The target was translation initiation factor IF-1 from Actinomycetes, a small protein that helps the bacterial ribosome begin translation. The site combined a largely hydrophobic patch of strand residues with the surrounding loops.

Target sequence: MAKEGAIEVEGRIIEPLPNAMFRVELDNGHKVLAHISGKMRQHYIRILPEDRVVVELSPYDLTRGRIVYRYK

Starting antibody Fv: VH: EVQLVQSGAEVKKPGESLKISCRGSGYTSKVNLIGWVRQMPGKGLEWMGIILLSNSDARYSPSFQGQVTISADKSINTAYLQWSSLKASDTAMYYCARLTFSKKYLTQSLEYWGQGTLVTVSS VL: DIQMTQSPSSLSASVGDRVTITCRASQSVGNNLNWYQQKPGKTPKLLIYAASSLQSGVPSRFSGSGSGTDFTLTISSLQPEDFATYYCQQMILPKGSSFGQGTKVEIK

Backbone model:
């Protein structure tokens, strides 16, 4: 379920970063920094390079987001 | 289509309070950022601040912090601009505008504008 | 705060002229730069977003260029309906936004 006030975009995982962050390349070629959602952490979802994901971007900071879904 | 309709012109005296409105329609997204822009007579455009309708999170330009209140009622897609005590220097045209997000560029712009609300404050 | 400085503050030109308006940011804004047109007594209208992207419905004689700190709005062949004031605007949230002071274009 998308949070109210969030912009959803799709991309792929490029690499993990420190502090449970990930670099994600969006479908438009731009790169953003995202962390996994608490719900995905609660379900032990493992994020690997090249995984396709849905990222919620903050409308107040479009360079950062939250990974809320991983495609199989 | 997105439309923004502002409340009508106001003539007020110094010290009076005022709340003007900006009602939106035709929104296709739940992400509705409404900005406020001042234009004093014969002057340019000035950024006042912005509000996200969904949670009423308002952010102000430093020049307007503490000078006005920006608020929202998401149930009627309306943003407000409010003064507790008007000054003659508040005489201006006030515009609301809705931000559009570009996924391609990760940028935002003021694509949709209200018609403006003229506020005249004179003793 | 990011200061936006436009040049010139006003100009007069003939129909058919190439008109160039510049905008300088006090620090880099990347491509987060928009251009607006405002005709006398009218609501502002978005012309260019993301520095160089033409807004839908805007005539192709308008173009934008630049990135970082230096930006240009160009009208390739000025028309009588282009009499207006033009504003640049940077928009980088959460830092906020600011407009240039405007450039008034008068038709000779």

Every structure here was modelled, and each effect on binding came from calculation rather than experiment. Numbering is sequential along each chain; HC and LC mark the antibody's heavy and light chains, and unprefixed residues belong to the target.

At the start, HC L33, HC L52, HC D57, HC R59 and LC L93 gathered around Y60. CDR-H3 lay across I7, V9, L26, H30 and L62, while HC V31 rested against G5, A6 and P59.

The first mutant, LC P94L, replaced a CDR-L3 proline that only grazed Y60. It came out ahead in the prediction and became the running best. The leucine lay against D61 and formed a main-chain hydrogen bond with the Y60 backbone, and HC I50 also reached Y60. Removing proline frees a backbone NH and relaxes the loop, which may have allowed that bond.

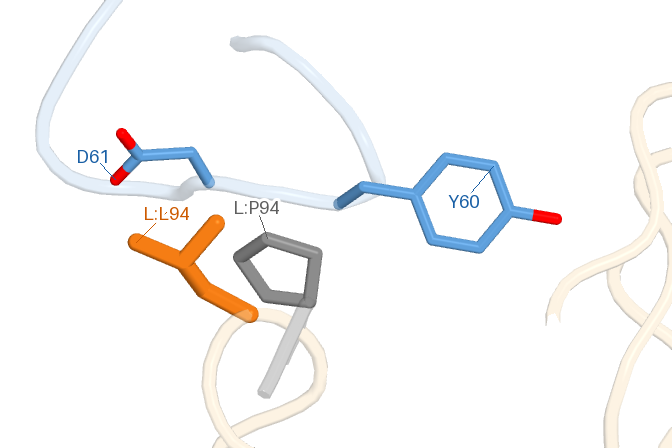
LC P94L is shown beside Y60 and D61, with the old side chain gray, the new one orange and target residues blue. Only one of the repeated predictions is pictured each time, with dashes for its possible hydrogen bonds; the text follows the consensus of the predictions, so the two can differ.

In CDR-H2, HC L52W changed a leucine that touched Y60 and hydrogen-bonded to it through its backbone. This was a far poorer predicted binder. No reliable bound arrangement emerged, possibly because the indole was too large for the space beside Y60.

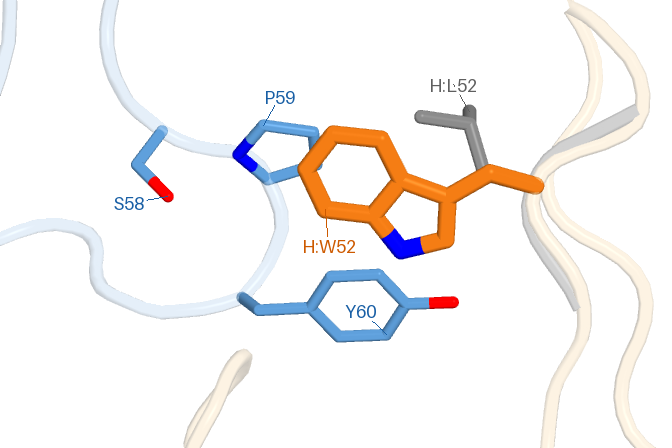
HC L52W is overlaid on the earlier pose near S58, P59 and Y60.

HC F101L exchanged the CDR-H3 ring that covered I7, V9 and L62. Predicted binding was essentially unchanged, and phenylalanine stayed. Leucine kept I7 and L62 but missed V9, and HC L106 left L26. A smaller hydrophobe apparently sufficed here.

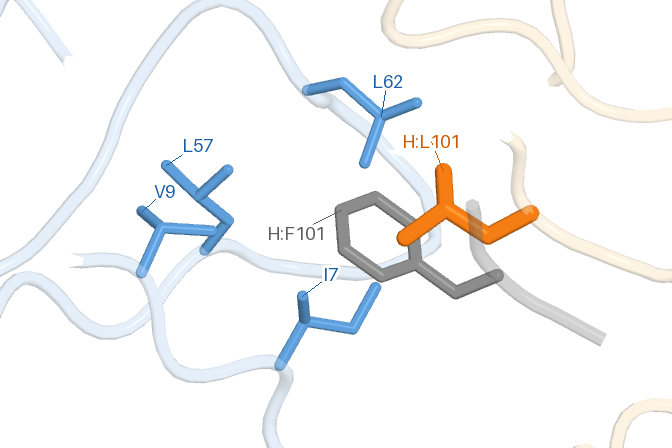
HC F101L is shown with I7, V9, L57 and L62.

The CDR-H1 leucine lying against P59 and Y60 was replaced in HC L33W. The mutant fell far behind in the prediction. It could not be placed convincingly on the target, so crowding against that loop is only a plausible explanation.

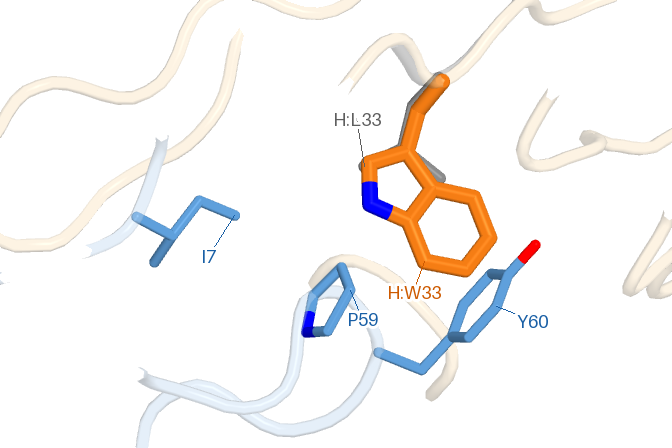
HC L33W is superimposed on the earlier pose beside I7, P59 and Y60.

HC L106H put histidine where a CDR-H3 leucine met L26, H30 and L57. It was predicted to weaken binding greatly. The model gave no dependable complex; burying a polar ring in this greasy patch was probably costly.

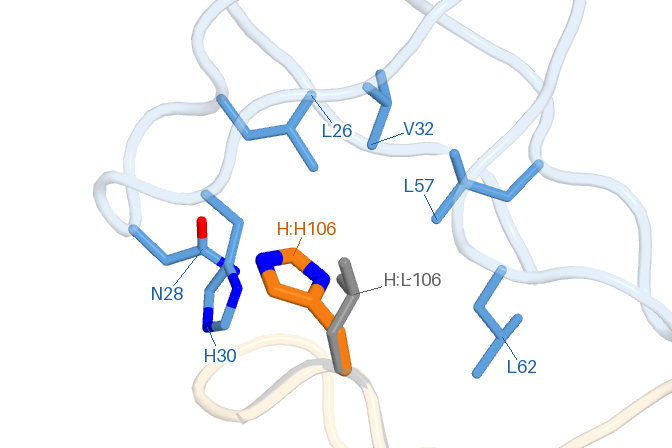
HC L106H is laid onto the earlier pose among L26, H30, V32 and L57.

HC L52N returned to the CDR-H2 leucine flanking Y60. It came out about level in the prediction and was not adopted. Asparagine preserved both the packing and the backbone hydrogen bond. Taken with the tryptophan result, this suggested that size mattered more here than polarity.

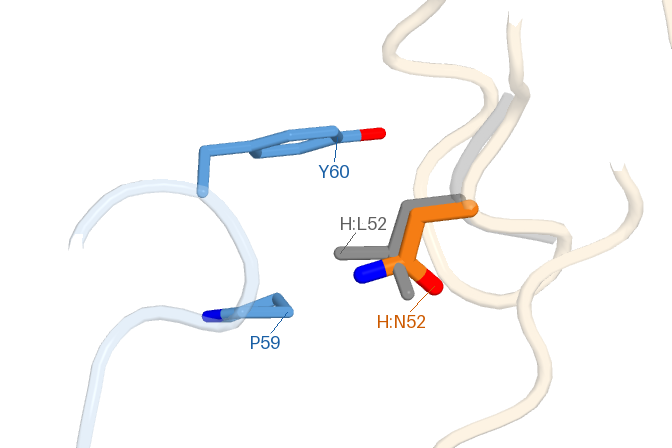
HC L52N is shown next to P59 and Y60.

HC L33V shortened the CDR-H1 side chain touching P59 and Y60, and gave a poorer predicted binder. Valine made no consistent target contact, HC V31 lost A6, and HC L52 lost its hydrogen bond to Y60. Valine seemed too short where tryptophan had seemed too bulky.

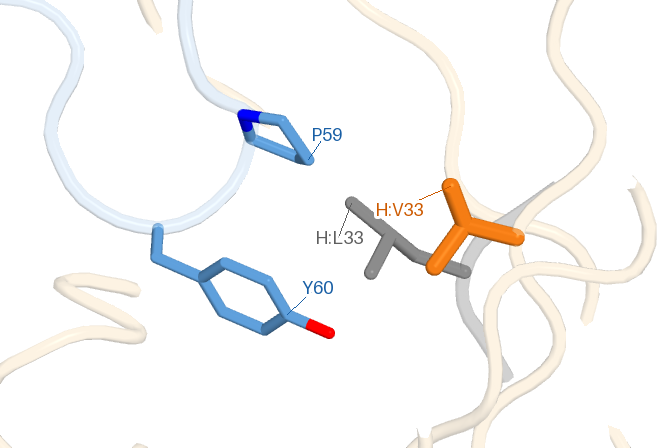
HC L33V is drawn alongside P59 and Y60.

Next, HC R59V replaced a CDR-H2 arginine that leaned on Y60. The prediction put it far behind the running best. With no trustworthy pose, the cause remained uncertain, though a short, branched residue might not cover the tyrosine as arginine did.

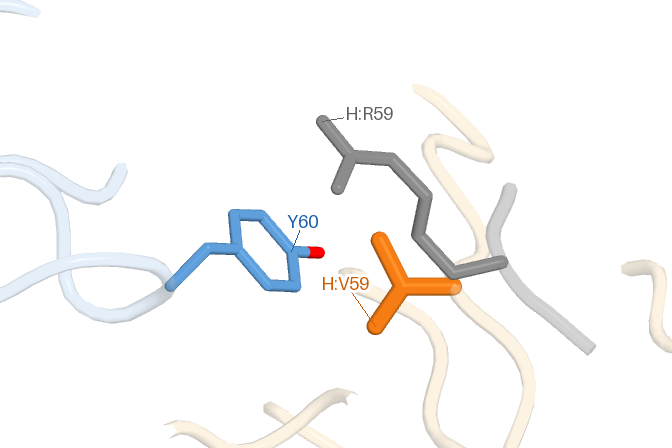
HC R59V is shown near Y60.

HC Q108W changed a CDR-H3 glutamine that touched L62 and hydrogen-bonded to the P59 backbone. The replacement was predicted to strengthen binding and was carried forward with LC P94L. Tryptophan retained the bond and settled against I7 and P59, although HC L33 lost P59, and HC F101 and HC K103 lost V9. The indole likely suited the spot by combining a hydrogen-bond donor with a broad nonpolar face.

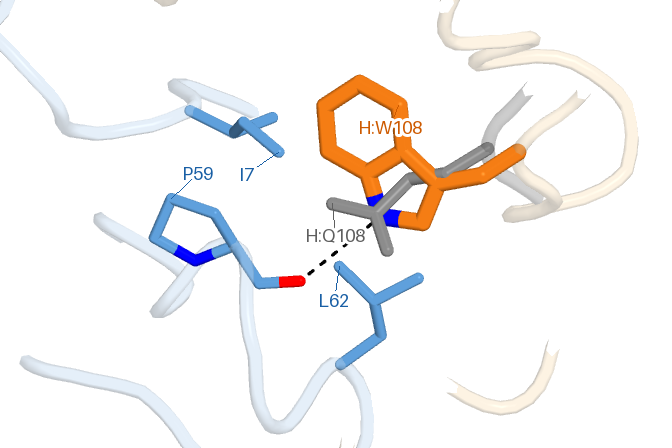
HC Q108W is shown with I7, P59 and L62.

HC I51F altered a CDR-H2 residue in only marginal contact with Y60. It came out behind in the prediction. Phenylalanine found no lasting contact, and the backbone bonds from HC L52 and HC D57 to Y60 disappeared, despite gains that included a different HC D57 bond to Y60. The larger residue may have distorted the loop from within.

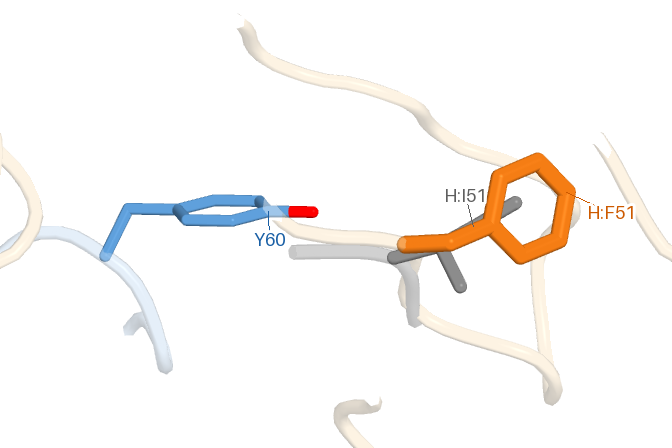
HC I51F is drawn with Y60.

HC K103Y/K104F replaced adjacent CDR-H3 lysines, both bonded through their backbones to N28, with HC K103 also bonding to the E8 backbone. The pair made a better predicted binder and became the running best. HC Y103 kept its backbone bond to N28, lay against V9 and N28, and hydrogen-bonded to the main chain of D27 and N28. The HC F104 backbone bonded to H30, and HC W108 gained L62. Tyrosine's ring and hydroxyl offered a plausible explanation, but this mutant could not separate the two replacements.

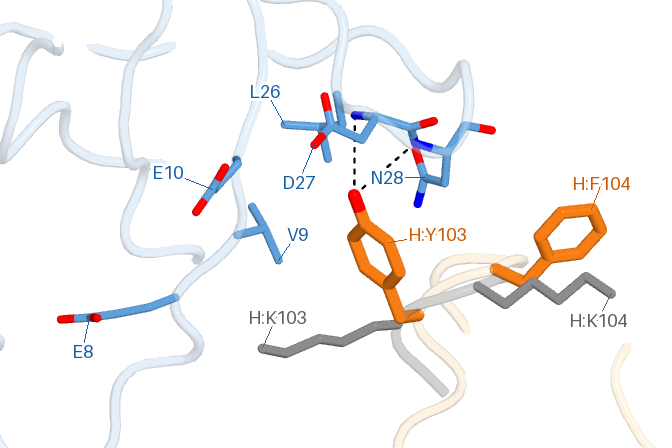
HC K103Y/K104F is shown near E8, V9, D27 and N28.

HC Y103V then exchanged the tyrosine engaging V9, D27 and N28. Predicted binding weakened sharply. Valine retained only the backbone bond to N28, the HC F104 bond moved from H30 to N28, and HC W108 lost L62. This implied that the tyrosine side chain itself mattered.

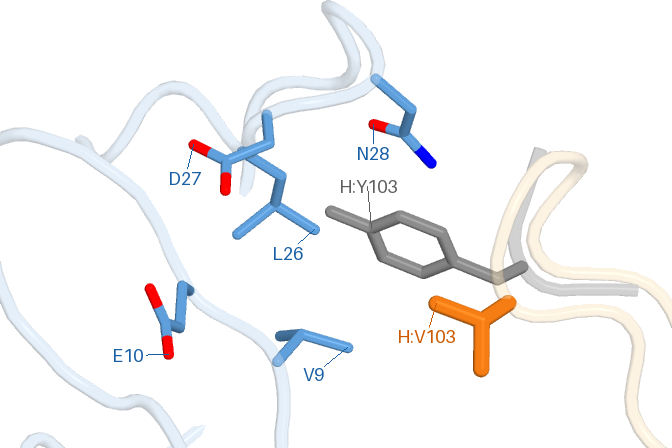
HC Y103V is shown beside V9, D27 and N28.

HC L33F/L106F placed rings where HC L33 touched Y60 and HC L106 touched L26 and H30. The mutant came out far behind in the prediction. Yet HC F33 added P59, and HC F106 added V32, L57 and L62. Backbone bonds from HC L52 to Y60 and from HC F104 to H30 were lost, so the extra bulk may have displaced neighbouring residues. Either replacement, or both, could have been responsible.

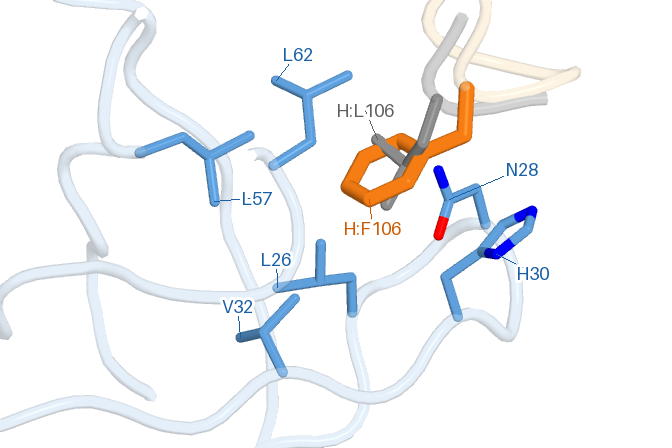
HC L106F is drawn among L26, H30, V32, L57 and L62.

LC L93K introduced a charge at a CDR-L3 leucine bordering Y60. It was a much poorer predicted binder. No credible complex was obtained, perhaps because lysine would have to shed water to occupy that position.

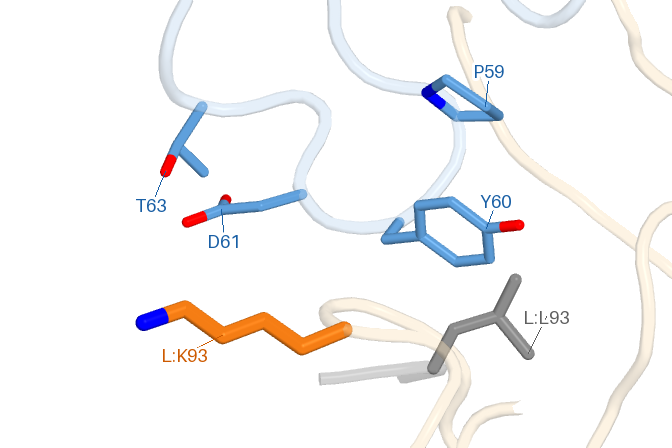
LC L93K is shown near P59, Y60, D61 and T63.

HC Y103G removed the side chain that met V9, D27 and N28, and was predicted to weaken binding severely. As with valine, only the backbone bond to N28 survived at this position. HC V31 also lost G5 and A6, while HC S29 picked up G5. Main-chain bonding alone was apparently insufficient.

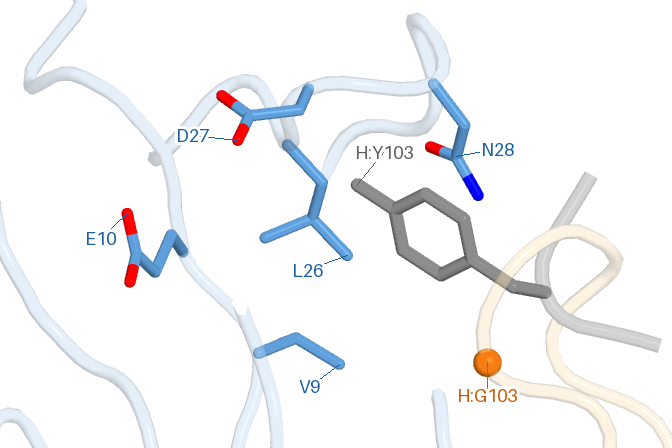
HC Y103G is drawn with V9, D27 and N28.

HC W108V replaced the indole that spanned I7, P59 and L62 and bonded to the P59 backbone. It trailed far behind in the prediction. Valine scarcely reached L62, and the antibody shifted, taking HC L33 off Y60. Unlike glutamine and tryptophan, valine had neither reach nor a side-chain donor, which probably explained the loss.

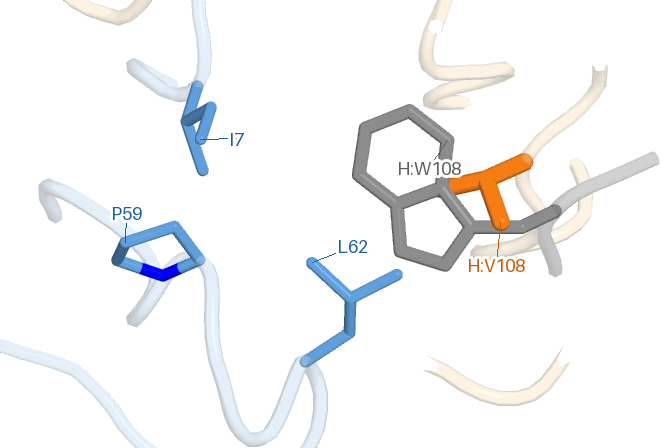
HC W108V is shown beside I7, P59 and L62.

HC S54H/Y103L changed a CDR-H2 serine touching E4, together with the tyrosine at V9, D27 and N28. The result was a far poorer predicted binder. Histidine contacted E4 and G5 and bonded to the E4 backbone. Leucine kept V9 and its own backbone bond to N28, but not the bonds to the D27 and N28 main chain. Losing tyrosine was the likelier cause, given the valine and glycine results, although histidine was never tested alone.

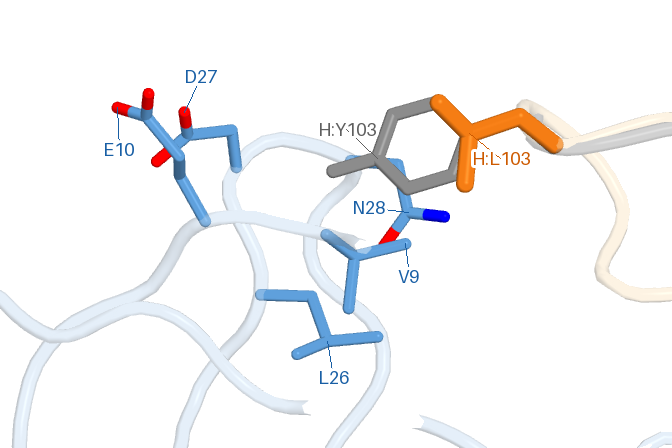
HC Y103L is shown near V9, D27 and N28.

The overall best carried LC P94L and HC K103Y/K104F/Q108W. It was a far better predicted binder than the start, with moderate confidence in its modelled interface.

Final sequence: VH: EVQLVQSGAEVKKPGESLKISCRGSGYTSKVNLIGWVRQMPGKGLEWMGIILLSNSDARYSPSFQGQVTISADKSINTAYLQWSSLKASDTAMYYCARLTFSYFYLTWSLEYWGQGTLVTVSS VL: DIQMTQSPSSLSASVGDRVTITCRASQSVGNNLNWYQQKPGKTPKLLIYAASSLQSGVPSRFSGSGSGTDFTLTISSLQPEDFATYYCQQMILLKGSSFGQGTKVEIK

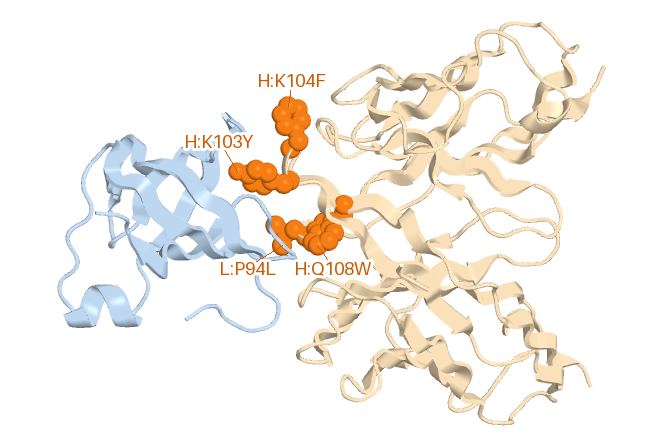
The whole final complex is shown with the target pale blue, the antibody pale orange and side chains that differ from the start as orange spheres.

The predictions favored a close-fitting collar around Y60: leucines at HC 33 and LC 93, arginine at HC 59, a modest-sized residue at HC 52, and backbone hydrogen bonds from CDR-H2 and LC L94. HC V31 covered G5 through I7, and HC K74 formed a salt bridge with E4, though neither was varied. Along the strands, the preference was for phenylalanine or leucine at HC 101 and leucine at HC 106. Aromatics able to hydrogen-bond to the target backbone were favored at HC 108 (tryptophan) and HC 103 (tyrosine, accompanied by HC F104). The predictions argued against shrinking those two anchors, adding bulk around Y60, shortening HC L33 or HC R59, and putting polar or charged groups at HC 106 or LC 93.